The target is a DUF234 domain-containing protein from Euryarchaeota, possibly a single domain of it. Its site combines an exposed strand edge with a neighbouring patch of aromatic and aliphatic side chains.

Target sequence: MGRWWHKGEEIDIVALNKETREIAIFECKWSRVDEKRAERILDSLKNKAPLLKWYNGKRKEYYGVVGKTIEGKENLREKGYLVFDLKDLESVSF

Starting 65-residue minibinder: QRSRRLRAYEIALRVAVKLAGSSGPTLRARVRADDDDDGRRVTITVTVTTPDGRRWTVIVTFDED

Predicted complex (target, then binder):
Amino acid sequence: MGRWWHKGEEIDIVALNKETREIAIFECKWSRVDEKRAERILDSLKNKAPLLKWYNGKRKEYYGVVGKTIEGKENLREKGYLVFDLKDLESVSF
Amino acid sequence: QRSRRLRAYEIALRVAVKLAGSSGPTLRARVRADDDDDGRRVTITVTVTTPDGRRWTVIVTFDED
Repeated sequence: MGRWWHKGEEIDIVALNKETREIAIFECKWSRVDEKRAERILDSLKNKAPLLKWYNGKRKEYYGVVGKTIEGKENLREKGYLVFDLKDLESVSF
Repeated sequence: QRSRRLRAYEIALRVAVKLAGSSGPTLRARVRADDDDDGRRVTITVTVTTPDGRRWTVIVTFDED
């Protein structure tokens, strides 16, 4: 499973859990992303999701944004979106 | 830090851990990097397995140039 190109569409990040049939689709923006721009990105991802041929119709889908700084994260998360900025990602310990 | 590959590795790994809902030194990760086409498009694949068996595979694709 490599590239997720389809008809000029491009998805930066695809995350899969094969055991649970969950898929999460993210766009990555290495910049500040305000809430309005994040919502436009998330809407675009919803339109691209059917192009990913992996258990279509039998999977749970999530949509997300990865960015340097994301504003409005609380509201976005309440709507069911996945939003991770650098602060969120830096909290991960190894 | 100058490599887009390194940033992609870090993003893929950290996203996988966030999705798995677990963190710490007991995580197991497997990493693969593939160069497709003319070497412009790179794919980083990270699979994280938690001690309790949750497994997420995160695939990050980017232009190296």

All structures and outcomes here were computed, and no affinity was measured.

In the starting model, the binder's first helix lay across target Phe26, Trp30, Phe84, Leu89, Val92 and Phe94. Its third strand formed backbone hydrogen bonds with target Asp12, Val14 and Leu16. This design served as the initial running best.

With Ser23Gln in place, predicted binding was about the same as for the running best. Either loop residue only grazed target Ser93, and binder Leu19 lost its contact with target Phe26 at no evident cost. The mutation was not kept.

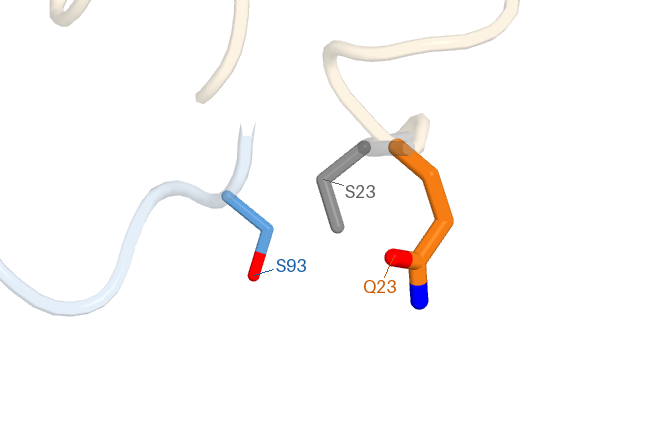
Ser23Gln beside target Ser93, with the old side chain gray, the new one orange and the target blue. The close-ups each come from a single predicted structure, whose polar contacts are dashed; the text follows the consensus of the predictions, so the two can differ.

Of the running best and the Leu19Gly variant, the better predicted binder was by far the running best. The helix leucine had rested against target Phe26, and the variant could not be placed reliably. Glycine may have both emptied a hydrophobic space and loosened the helix.

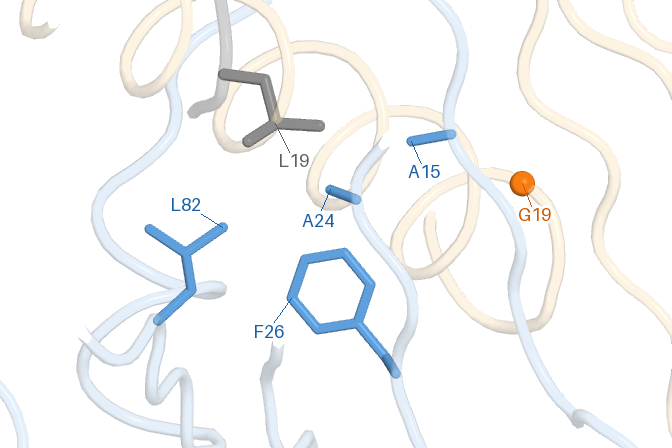
Leu19Gly laid onto the earlier pose, near target Ala15, Ala24, Phe26 and Leu82.

Ile11Phe was a large downgrade to predicted binding. Binder Ile11, in the helix, had touched target Trp30. No dependable complex emerged, so crowding by the larger, rigid ring is only an inference.

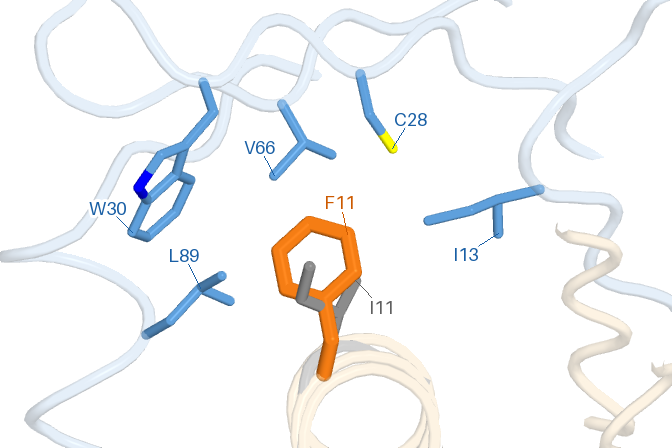
Ile11Phe among target Ile13, Cys28, Trp30, Val66 and Leu89.

The computed affinity conferred by Arg41Glu trailed that of the running best. This second-strand position still met target Trp5 and even gained a hydrogen bond to target His6. The contacts did not explain the loss, though repulsion from nearby target Glu10 could have contributed.

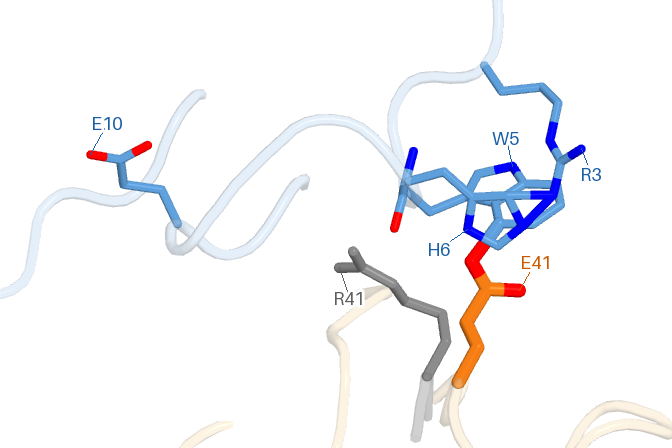
Arg41Glu with target Arg3, Trp5, His6 and Glu10.

Against the running best, Leu19Gln was predicted to make a much poorer binder. Leucine's contact with target Phe26 gave way to an uncertain placement. Since glutamine suits helices, this result and the glycine one together suggested a need for hydrophobic bulk.

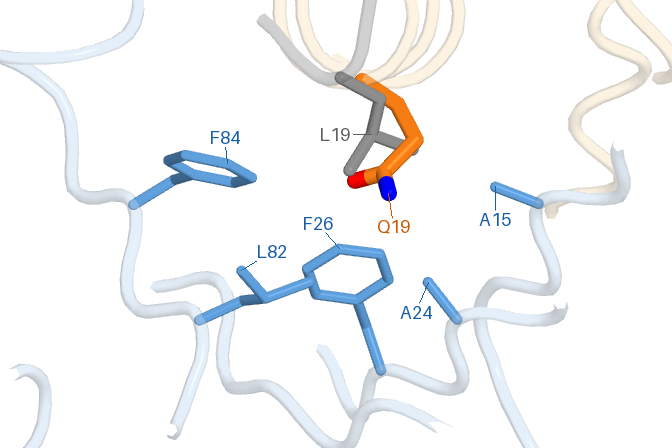
Leu19Gln near target Phe26, Leu82 and Phe84.

Modelled binding after Arg7Asn + Arg14Lys + Thr57Ser was worse than that of the running best. In the helix, Asn7 lost arginine's contact with target Trp30, while Lys14 preserved the hydrogen bonds to the backbone of target Leu89 and Val92. Ser57 maintained strand pairing with target Leu16, but neighbouring binder Val58 left target Ala15. Lost packing was a plausible cause, though no mutation was isolated.

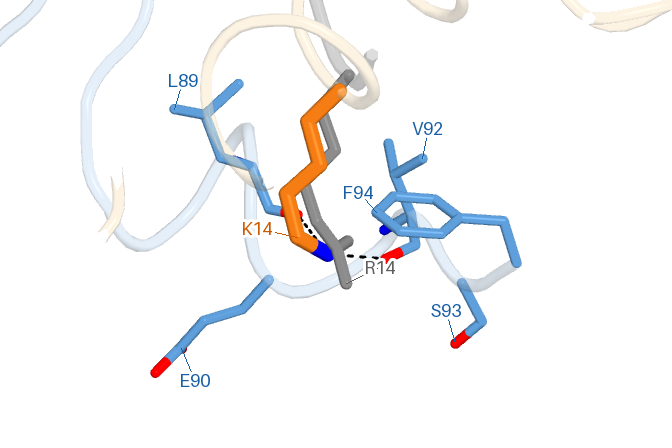
Arg14Lys with target Leu89, Val92 and Phe94.

With Arg54Thr in place, predicted binding was stronger, and this design became the running best. The third-strand arginine had no stable partner, and threonine only brushed target Asn17, while binder Arg41 came away from target Trp5. Threonine's preference for strands may have mattered more than these contacts.

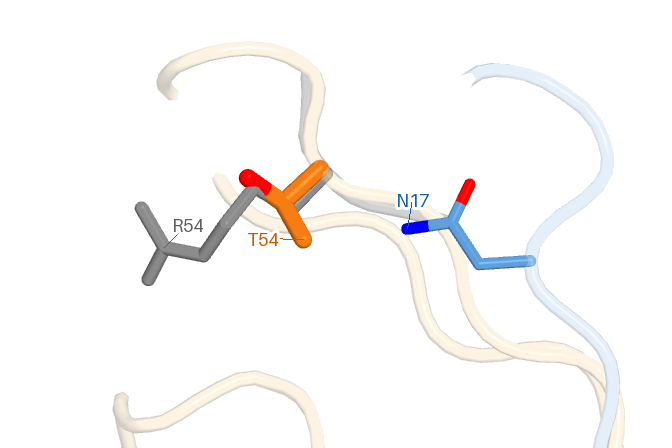
Arg54Thr beside target Asn17.

Between the running best and Arg14Phe + Val15Trp + Thr61Asn, the prediction strongly favored the running best. In the helix, Arg14 had hydrogen-bonded to the target backbone and Val15 had fitted against target Phe26 and Phe84. In the strand, Thr61 had paired with target Asp12. The variant had no trustworthy pose, leaving lost hydrogen bonds, crowding and a weakened strand all possible.

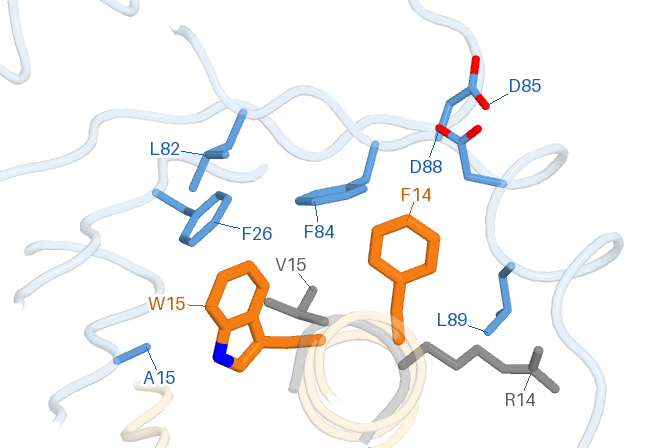
Arg14Phe + Val15Trp near target Phe26, Phe84, Asp88 and Leu89.

Val60Ala was an upgrade to predicted binding and was carried forward. The third-strand valine had pressed on target Ile13, whereas alanine only skimmed target Ile11, Asp12 and Ile13. Binder Phe62 now reached target Ile11 and binder Leu27 reached target Phe94, although a salt bridge from binder Arg41 to target Glu10 disappeared. The smaller residue perhaps let the surrounding hydrophobic surfaces settle together.

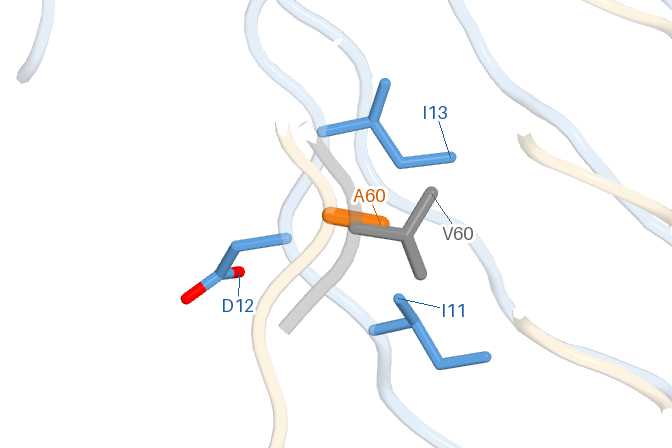
Val60Ala facing target Ile11, Asp12 and Ile13.

The expected affinity of Arg7Asp + Ala8Ser + Leu13Glu fell short of the running best's. Along the helix, Asp7 lost target Trp30, Ser8 lost a faint contact with target Ile11, and Glu13 put a charge against target Phe94. The binder shifted, bringing its Arg5 and Leu6 onto Trp30 instead. A more polar helix probably suited this nonpolar patch less well, but the individual effects were unresolved.

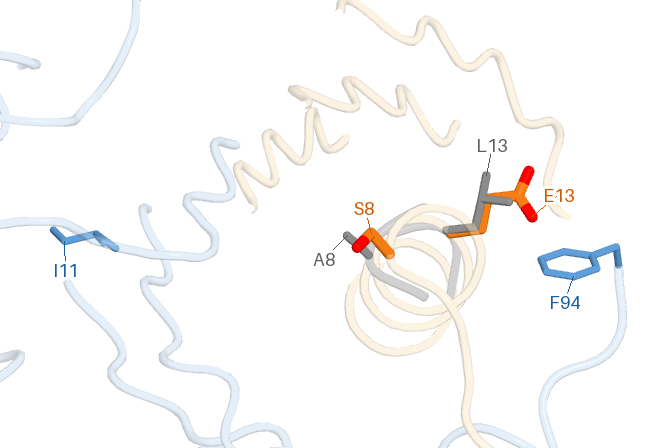
Leu13Glu + Ala8Ser with target Ile11 and Phe94.

Ala60Lys was predicted to leave the binder poorer than the running best. Lysine restored packing against target Ile13, and the binder's Arg41 salt bridge returned, but its Leu27 and Phe62 contacts vanished. This reversal supported the idea that position 60 worked best when small.

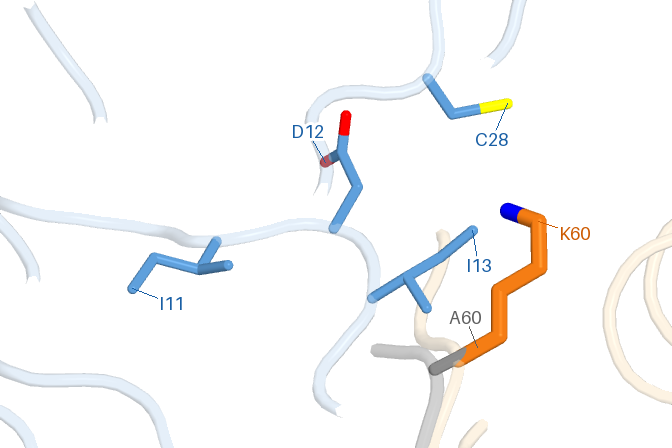
Ala60Lys near target Ile11, Asp12, Ile13 and Cys28.

Computed binding after Leu19Tyr + Trp56Ser + Phe62Val was far worse than that of the running best. Leu19 had met target Phe26, while on the third strand Trp56 had covered target Ala15, Leu16, Asn17 and Glu22, and Phe62 had met target Ile11. No reliable complex was obtained. Either a crowded helix or the loss of aromatic surface from the strand could have been responsible.

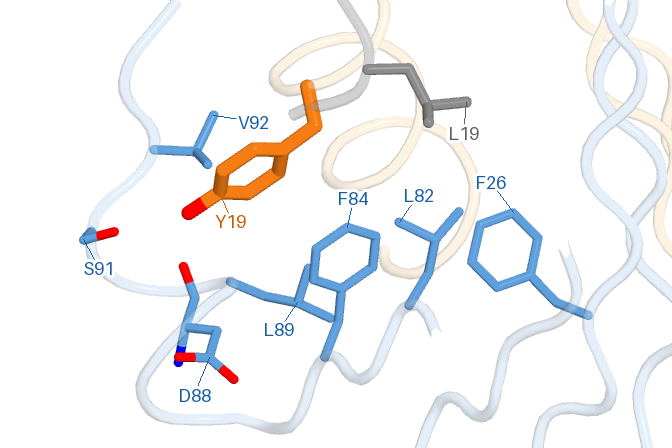
Leu19Tyr laid onto the earlier pose, near target Phe26, Leu82 and Phe84.

With Lys18Ile + Leu27Ile + Asp63Tyr in place, predicted binding was stronger, and all three entered the running best. Helix residue Ile18 kept lysine's contacts with target Phe84 and Val92 but dropped Asp88. First-strand Ile27 touched target Phe94 more lightly than leucine had, and Tyr63, replacing an unengaged third-strand aspartate, grazed target Gly8. Removing charge near the interface may have helped, but no single mutation could be credited.

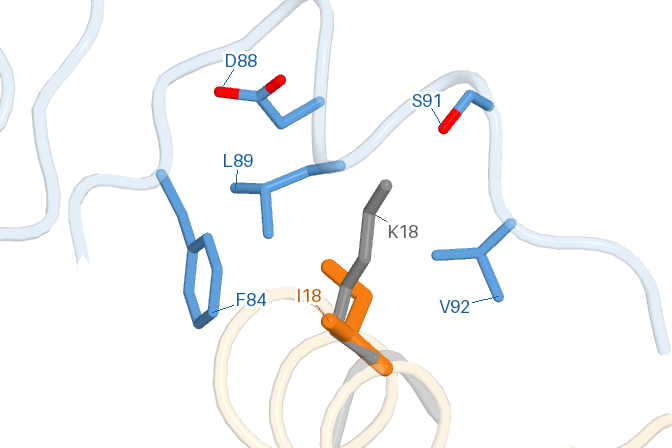
Lys18Ile with target Phe84, Asp88 and Val92.

Of the running best and the Ile18Ser variant, neither was the better predicted binder, so isoleucine stayed. Serine retained target Phe84 but lost Val92, while binder Pro25 gained target Phe94. A large hydrophobic residue therefore seemed dispensable at position 18.

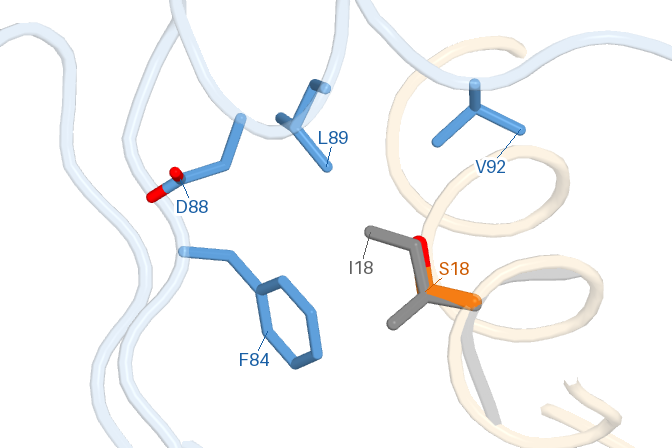
Ile18Ser near target Phe84, Asp88, Leu89 and Val92.

Val15Ile was neutral for predicted binding and was not adopted. This helix position held on to target Phe26 and exchanged target Phe84 for Ile13, apparently an even trade of hydrophobic contacts.

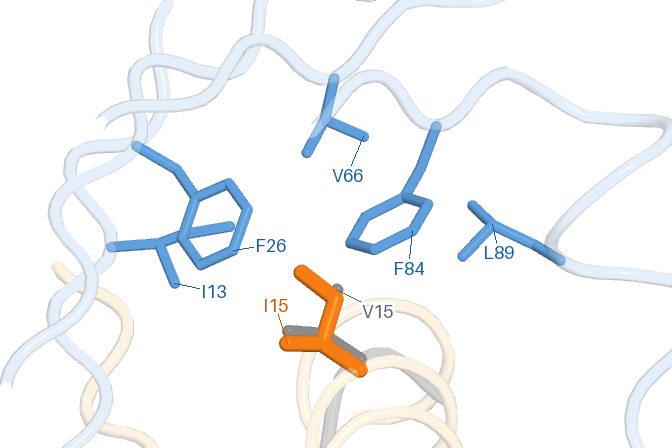
Val15Ile among target Ile13, Phe26 and Phe84.

The modelled affinity conferred by Ile11Val roughly equalled that of the running best, which was retained. The shorter side chain met target Cys28 in place of Trp30. Set beside the phenylalanine result, this suggested a space suited to compact, branched residues.

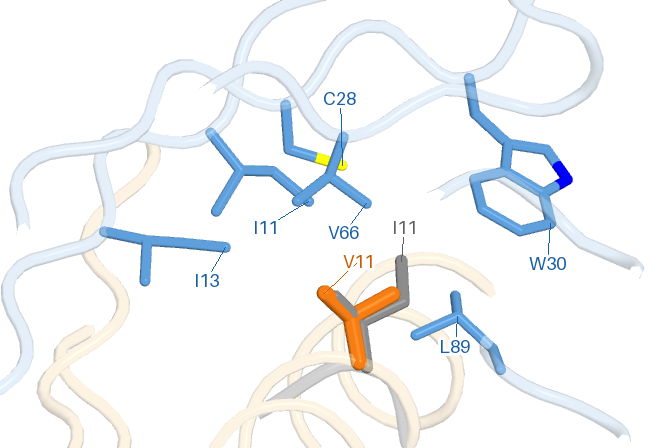
Ile11Val among target Ile13, Cys28 and Trp30.

Against the running best, Ala16Gly + Gly39Arg + Asp65Gln was predicted to leave binding essentially unchanged, and it was set aside. Helix position 16 stayed out of contact. Second-strand Arg39 and terminal Gln65 gained only glancing contacts with target Trp5 and Lys7, respectively.

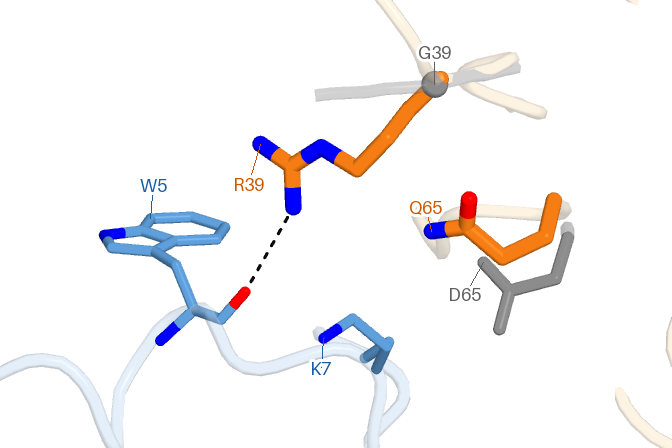
Asp65Gln + Gly39Arg with target Trp5 and Lys7.

Predicted binding after Gly53Arg was worse than that of the running best. The third-strand glycine had lightly touched target Glu19, but arginine found no lasting partner, and binder Arg4 lost its hydrogen bond to the backbone of target Gly8. Glycine may have allowed a backbone shape less accessible to arginine.

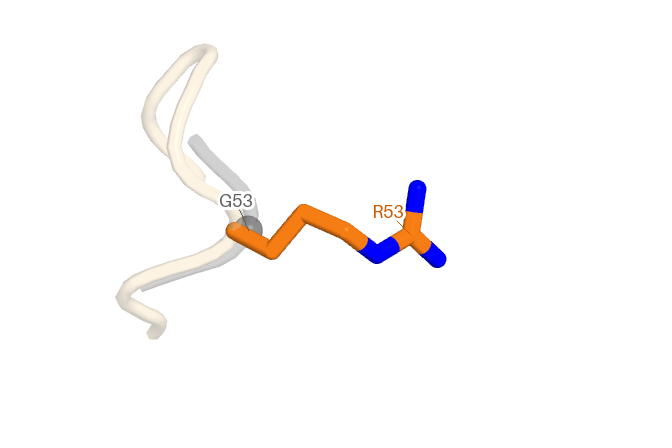
Gly53Arg, with no target residue close enough to be drawn.

The best design overall carried Lys18Ile + Leu27Ile + Arg54Thr + Val60Ala + Asp63Tyr. It had a confidently modelled interface and was predicted to bind far better than the start.

Final sequence: QRSRRLRAYEIALRVAVILAGSSGPTIRARVRADDDDDGRRVTITVTVTTPDGTRWTVIATFYED

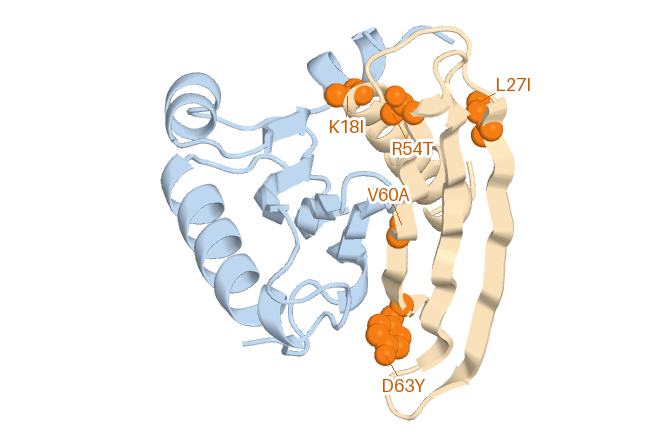
The final complex, with the target pale blue, the binder pale orange and the mutated side chains as orange spheres.

The predictions favor a binder that pairs a strand with the target's edge and covers the adjoining hydrophobic patch with a helix. On the helix, they favor isoleucine or valine at positions 11 and 15, facing the region around target Trp30 and Phe26. They also favor leucine at 19, although its direct contact did not persist in every model. Binder Arg7 against target Trp30, Leu13 against Phe94 and a long hydrogen-bond donor at 14 appear worth keeping, on the evidence of combined mutations only. Position 18 accepted either isoleucine or serine.

On the strand, the favored arrangement has backbone pairing through positions 57, 59 and 61, threonine at 54, a small residue at 60 and probably aromatics at 56 and 62. The predictions argue against phenylalanine at 11, glycine or glutamine at 19, glutamate at 41, arginine at 53 and lysine at 60.